Scientist: The target is a translation elongation factor KOW-like domain-containing protein from Oceanospirillaceae, possibly just one domain of it: MKVTSHVQREQGEWILHTVMVEGCDVPFKFKRKGKYQSLKGARVNMTYYSGQEVVAGMNFEVMKVVRIKRG

The starting binder is an antibody Fv: VH: EVKLLESGPGLVQPSQTLSLTCTVSGFSLTSVQVSWVRQPPGKGLEWIAAIFPNGNTDYNSALKSRLSINRDTSKSQVFLKMNSLQTEDTAIYFCTRFHSNRGIDYWGPGTMVTVSS VL: DIQMTQSPPSLSASLGDKVTITCQASQDVDLYFAWYQQKPGKAPRQLIRYISVLSLGTPSRFSGSGSGRDFSFSISNVASEDIASYYCLQIFSPLTFGAGTKLEIK

Predicted complex (target, then binder):
């Protein structure tokens, strides 16, 4: 999967990572203790499952990432 | 094919109630959100009301006391009412479809509403 | 009550230029942020969603970036068909548009 964007922002003690991949409408999200070197433009392998977030009264599909690696 | 089409009175007088209808096709009102967005002449876009798939509603806080949004799912129609019209309510009123992962993805052509004494 | 501060209110560009429009939200909107194009007399059309994801049919010369509260939209190699008004939209907490930016070609 080719990463087209990687946004990292603080959420309490965690860094919330959001990754968009080429050809996919749905964001991939995960939390880590630290920031990464940007994954933008990299190819990655991910283990994930689908989930939802309720935002402004609407369900948004998200992918909850368990594991992500370059490669 | 997804389509939305607004209909309304065109010209109304101040203090009257605006009634707009959005007729949709190509999707079910119980599966996606429909919103109303208005644009005064020469000005920007303003979201004003929504009705969700489950029938819940939400309104722009500045306009909420004057707004009511309803639907008839069997007729594929969404209705907007706005009480106590003023001249600043003059605008093009758009009916829109909101897809959760895509945002507002379809717009009607809009209907012009002129509030004038 | 999220305010969207969009700037500039208008731009004048030559064909082939790169232009940049910004929006700032009054609070964090996560990735729930999009850009719309409106040509005169027409309904708006979505160009970009989730900050940087091009919507179907959006030319690759359009791009978006940003995070949280600060967002940018750029057109590289401006073409005559890009004459329009551009609006940002946050969808995190009922919808709020920016005031818009009118692009003219000189």

What does the site look like?

Colleague: It is mostly strands, with hydrophobic M20, V55, M58 and F60, a loop proline, P27, and charges at R9, D25, K29 and E53. Target residues have no prefix, while H: and L: mark the antibody's heavy and light chains, each numbered sequentially. All the structures and outcomes here are computed, and none is a laboratory measurement.

Scientist: What does L:Y32A+L:R49K do to the starting design?

Colleague: Computed binding goes down sharply. L:Y32, in CDR-L1, hydrogen-bonds to E53 and rests against V55 and F60, while framework L:R49 forms a salt bridge with D25. The mutant cannot be placed reliably, so its contacts are unknown and neither mutation can be singled out.

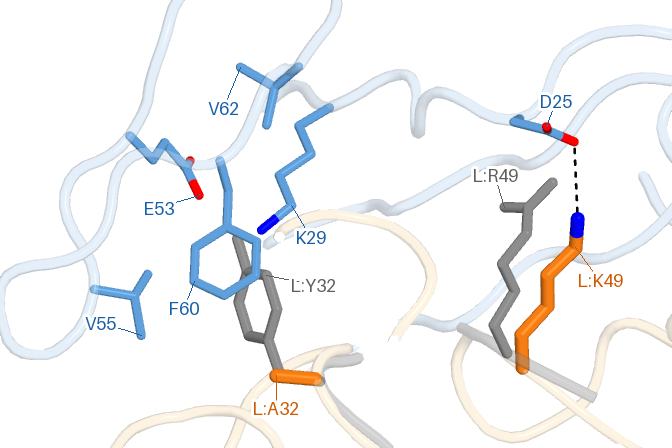
L:Y32A+L:R49K near D25, E53, V55 and F60, with old side chains gray, new ones orange and target residues blue. Each close-up shows one of several predicted models, with close polar atoms joined by dashes; some don't hold up in repeat predictions, and the text doesn't count them.

Scientist: And L:Y32I alone?

Colleague: That is expected to reduce affinity. Isoleucine still reaches F60 but gives up V55 and the E53 hydrogen bond, and the salt bridge from L:D28 to R9 also goes. Hydrophobicity alone seems insufficient here.

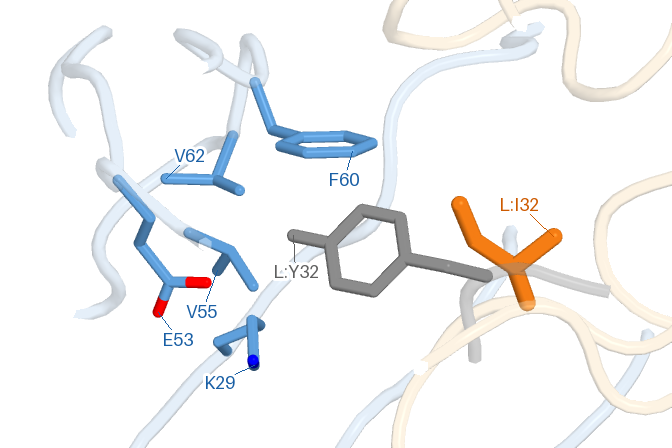
L:Y32I with E53, V55 and F60.

Scientist: How does H:F52H fare in CDR-H2?

Colleague: It gives a predicted gain and becomes the running best. Both rings lie against G57 and M58, so the contacts don't explain the difference. A smaller, more polar ring may suit the backbone around the glycine.

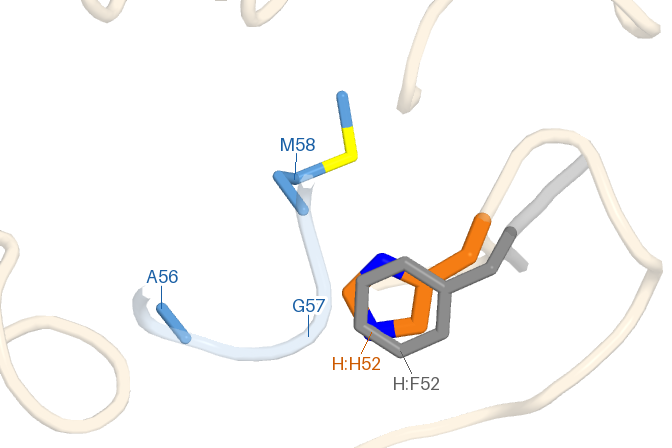
H:F52H beside A56, G57 and M58.

Scientist: What about adding L:L31I+L:S52V?

Colleague: Computed binding goes up, and both are carried forward. In the running best, L:L31 touches P27 and K29, and isoleucine adds T18. In CDR-L2, L:S52 only grazes S5 and V7, whereas valine settles against V7. L:Y32 also gains a hydrogen bond to K29. Branched hydrophobic side chains plausibly fit these strands well, though the credit belongs to the pair.

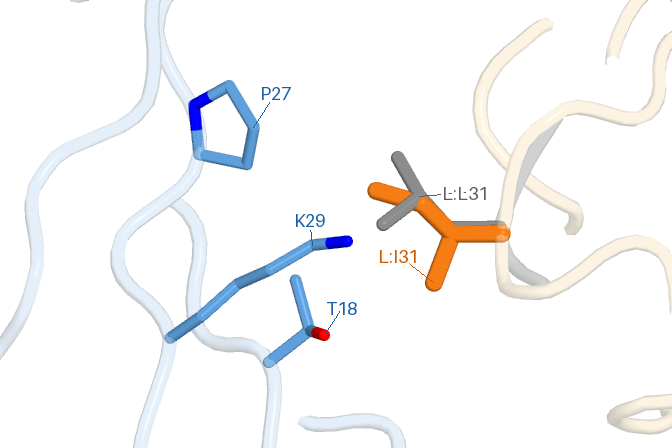
L:L31I with T18, P27 and K29.

Scientist: What happens with L:Y50W, also in CDR-L2?

Colleague: Predicted affinity is about the same, so tyrosine stays. It covers M20 and P27, while tryptophan covers M20 and F60. H:N101 gains contact with D25, but its hydrogen bond to the E61 backbone goes, as does that of H:S100 to the N59 backbone. These shifts may cancel.

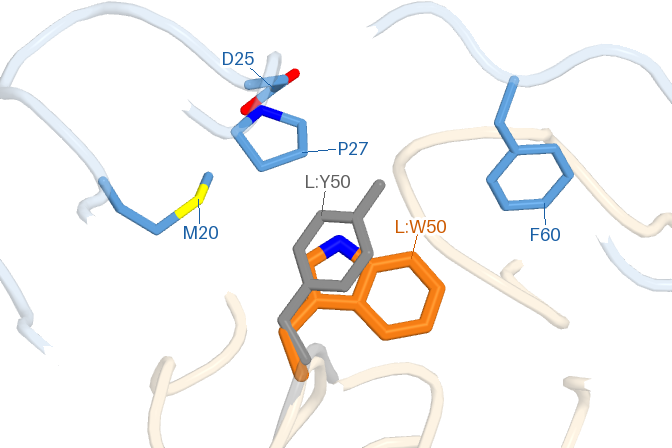
L:Y50W among M20, D25, P27 and F60.

Scientist: And H:D58E?

Colleague: Computed binding holds level, and the running best stands. This CDR-H2 aspartate just brushes A56, and the longer glutamate brushes G57 too. Neither finds a charged partner on the target.

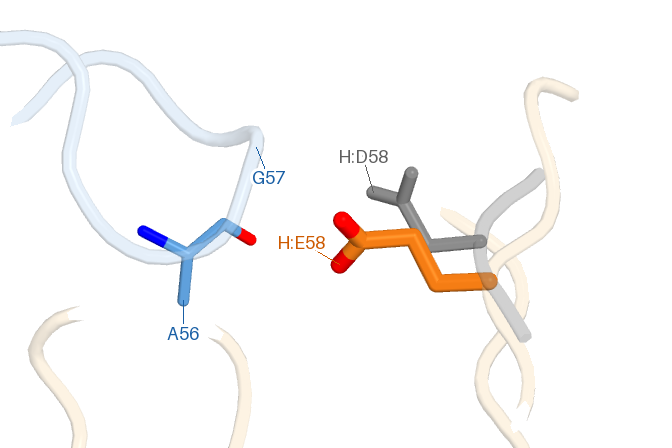
H:D58E near A56 and G57.

Scientist: What does L:Y50R bring?

Colleague: No real change in predicted affinity, so it isn't kept. Arginine preserves the M20 and P27 contacts and adds D25, hydrogen-bonding to its backbone. Meanwhile, the salt bridges from H:R102 to D25 and L:D28 to R9 disappear. A long side chain can apparently stand in for the ring.

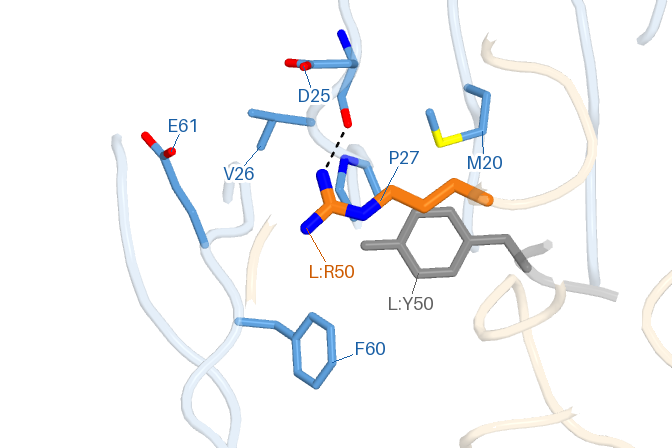
L:Y50R with M20, D25 and P27.

Scientist: And arginine in CDR-L1, with L:Y32R?

Colleague: The result is a predicted loss. Tyrosine hydrogen-bonds to both K29 and E53. Arginine forms a salt bridge with E53 and keeps F60, but loses V55 and puts positive charge beside K29. Neighboring L:I31 also leaves P27 and K29. A neutral hydroxyl probably suits these opposite charges better.

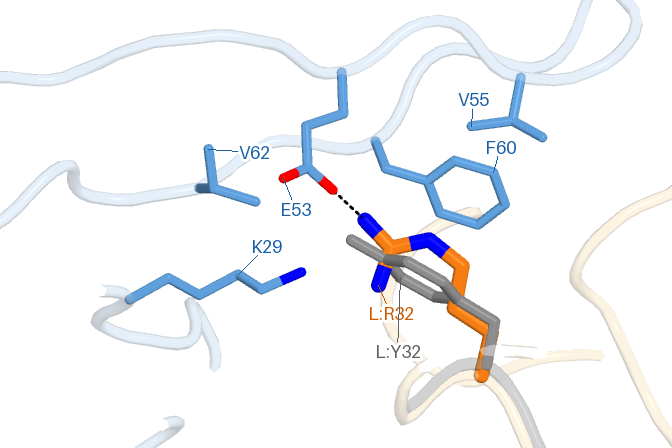
L:Y32R with K29, E53, V55 and F60.

Scientist: How about H:S100T in CDR-H3?

Colleague: It is expected to leave affinity much as it is, and serine remains. Threonine keeps F60 and adds M58 but lacks serine's hydrogen bond to the N59 backbone, which looks like an inexpensive exchange.

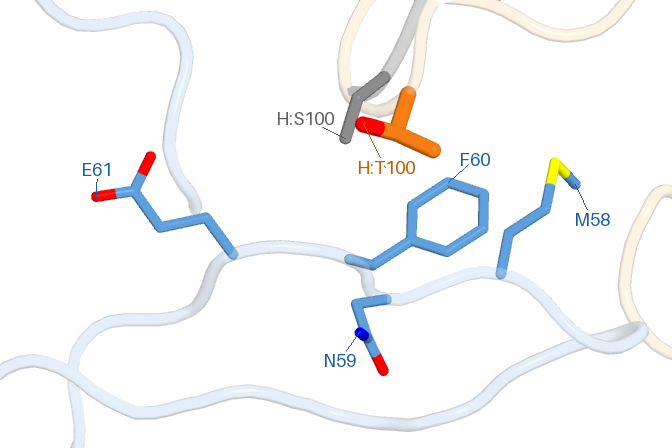
H:S100T with M58, N59 and F60.

Scientist: What comes of H:Q33H+L:F92L?

Colleague: Computed binding goes down, so both are dropped. In CDR-H1, histidine keeps glutamine's contact with M58 but not its hydrogen bond to the A56 backbone. In CDR-L3, leucine touches V55, but the backbone-to-backbone hydrogen bond between L:F92 and A56 is gone. Releasing A56 may be the cost, though this step cannot separate the mutations.

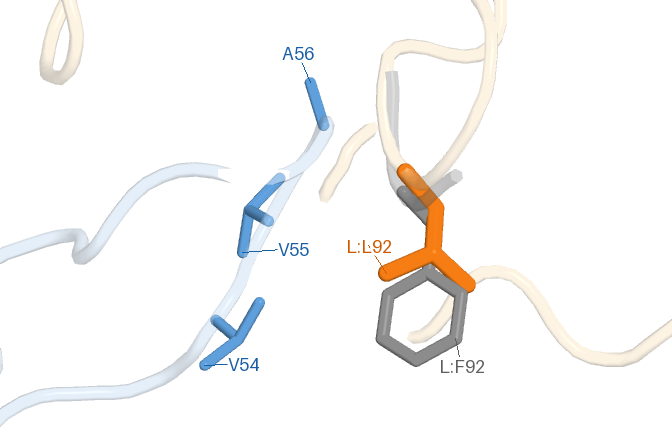
L:F92L beside V54, V55 and A56.

Scientist: And H:T57K?

Colleague: The prediction is essentially flat, leaving the running best as it is. Neither side chain makes lasting contact with the target from this CDR-H2 position, so the added charge has no evident partner.

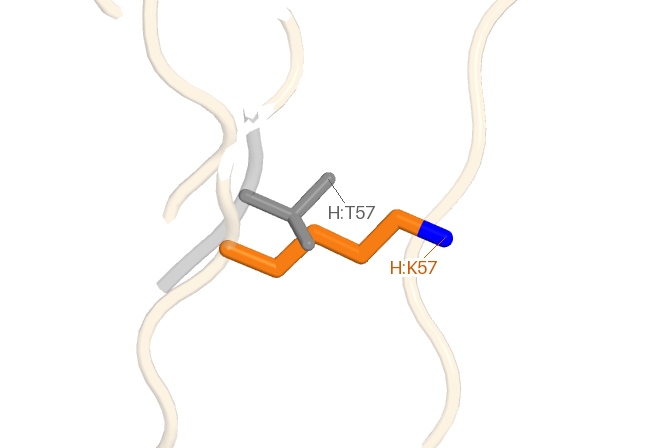
H:T57K, with no target residue close enough to draw.

Scientist: What does H:F98H do in CDR-H3?

Colleague: It is expected to enhance affinity and joins the running best. Phenylalanine touches A56, M58 and F60, but histidine only M58. Elsewhere, L:D30 gains a hydrogen bond to T18 and L:I31 trades K29 for V7, while H:R102 and L:D28 lose their salt bridges. The smaller ring may let the antibody settle differently, but the contacts give no clear cause.

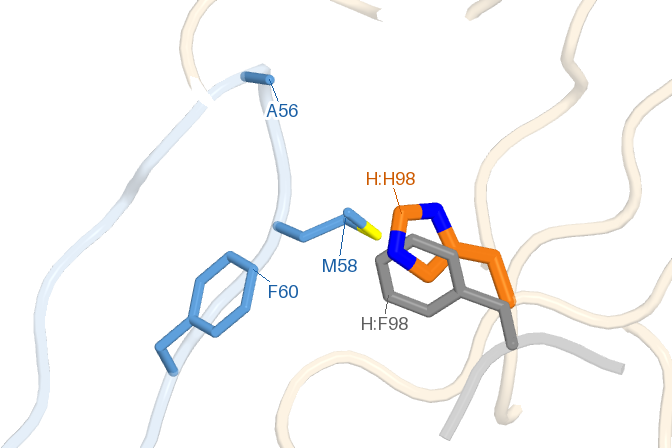
H:F98H with A56, M58 and F60.

Scientist: What about L:Y32T?

Colleague: A large predicted loss. Threonine has a hydroxyl but seems too short to use it, and holds none of tyrosine's contacts with E53, V55 and F60. L:I31, L:V52 and L:V53 also slip from V7, M20 and D25, respectively.

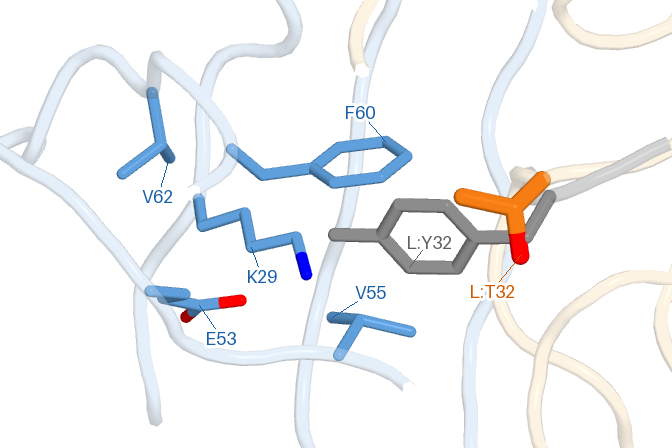
L:Y32T with E53, V55 and F60.

Scientist: And L:L95W in CDR-L3?

Colleague: Computed binding hardly moves, so leucine stays. Neither residue steadily engages the target, and H:H98 regaining F60 brings no apparent benefit.

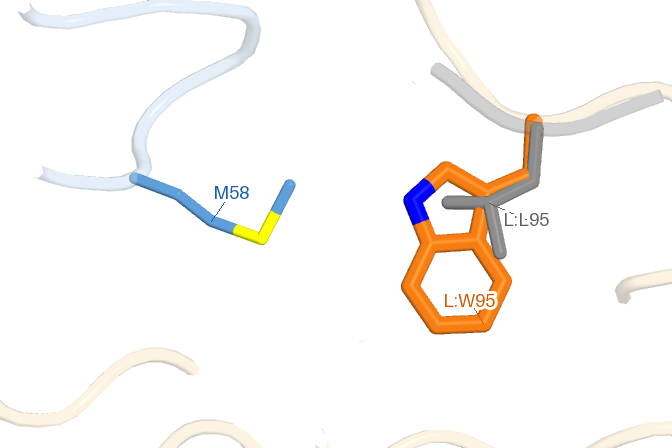
L:L95W near M58.

Scientist: How does L:I51S turn out?

Colleague: Affinity is expected to fall steeply. Isoleucine only skims S5 and V7, and serine makes no lasting contact, which hardly explains so large a drop. Contacts rearrange nearby: L:D30 loses T18 and L:I31 loses P27, although L:D28 regains its salt bridge with R9. Perhaps isoleucine, in CDR-L2, supports the neighboring CDR-L1 loop.

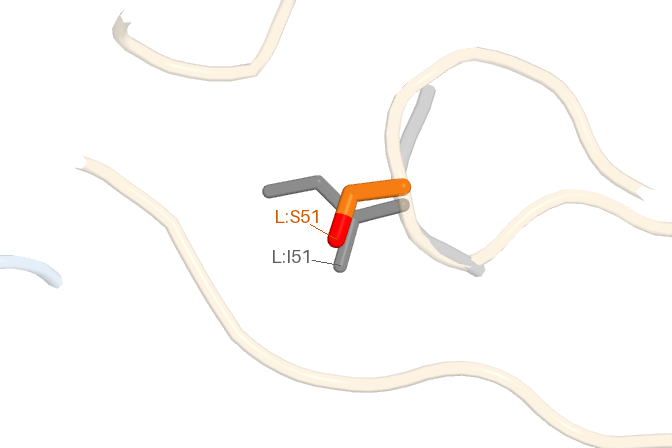
L:I51S, with the old binder laid onto the new pose and no target residue close enough to draw.

Scientist: And H:S100A?

Colleague: Neither a gain nor a loss is predicted, and serine is retained. Alanine keeps M58 and F60 without the hydrogen bond to the N59 backbone. As with threonine, that bond appears dispensable.

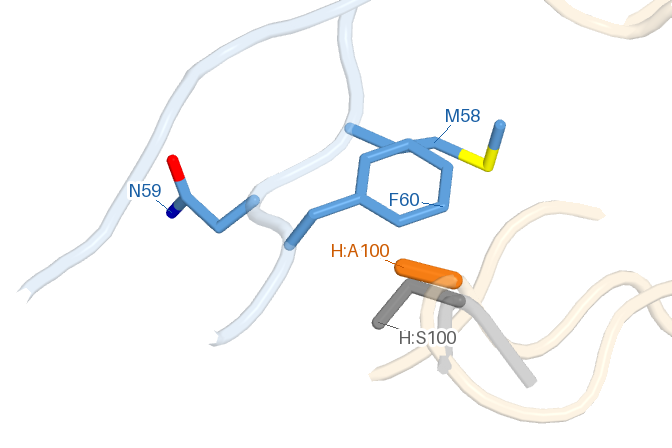
H:S100A with M58, N59 and F60.

Scientist: Which design is best overall?

Colleague: The one carrying H:F52H+H:F98H+L:L31I+L:S52V, with a confidently modelled interface and a large predicted gain over the start: VH: EVKLLESGPGLVQPSQTLSLTCTVSGFSLTSVQVSWVRQPPGKGLEWIAAIHPNGNTDYNSALKSRLSINRDTSKSQVFLKMNSLQTEDTAIYFCTRHHSNRGIDYWGPGTMVTVSS VL: DIQMTQSPPSLSASLGDKVTITCQASQDVDIYFAWYQQKPGKAPRQLIRYIVVLSLGTPSRFSGSGSGRDFSFSISNVASEDIASYYCLQIFSPLTFGAGTKLEIK

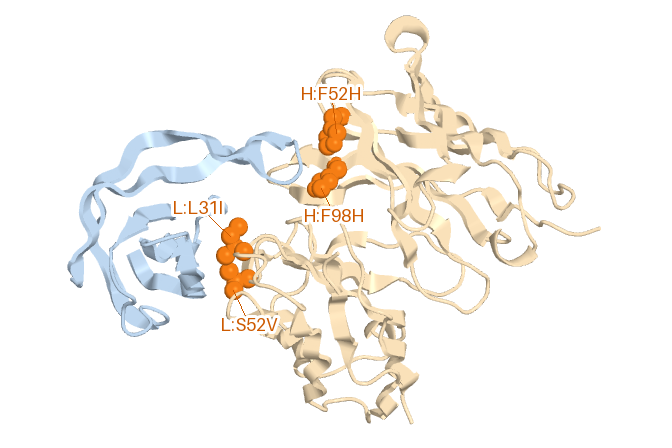
The final complex, with the target pale blue, the binder pale orange and side chains that differ from the start as orange spheres.

Scientist: So what does this target want from a binder?

Colleague: The predictions favor tyrosine at L:32, whose ring covers V55 and F60 while its neutral hydroxyl reaches E53. They also favor keeping L:I51, despite its slight direct contact, and the branched hydrophobic pair L:I31 and L:V52, the first against V7, T18 and P27, the second against S5 and M20. Near G57 and M58, histidine is preferred to phenylalanine at both H:52 and H:98.

The modelled interface also pairs L:D30 with R9 and K29, L:R49 with D25, and H:N101 with the E61 backbone, though none is tested alone. L:50 accepts tyrosine, tryptophan or arginine over M20, and H:100 accepts serine, threonine or alanine beside F60. The mutations tried at H:57, H:58 and L:95 offer no computed benefit.

The predictions argue against a shorter or positively charged side chain at L:32, serine at L:51, and the combination H:Q33H+L:F92L. An extra salt bridge or hydrophobic contact is not, by itself, enough to expect tighter binding.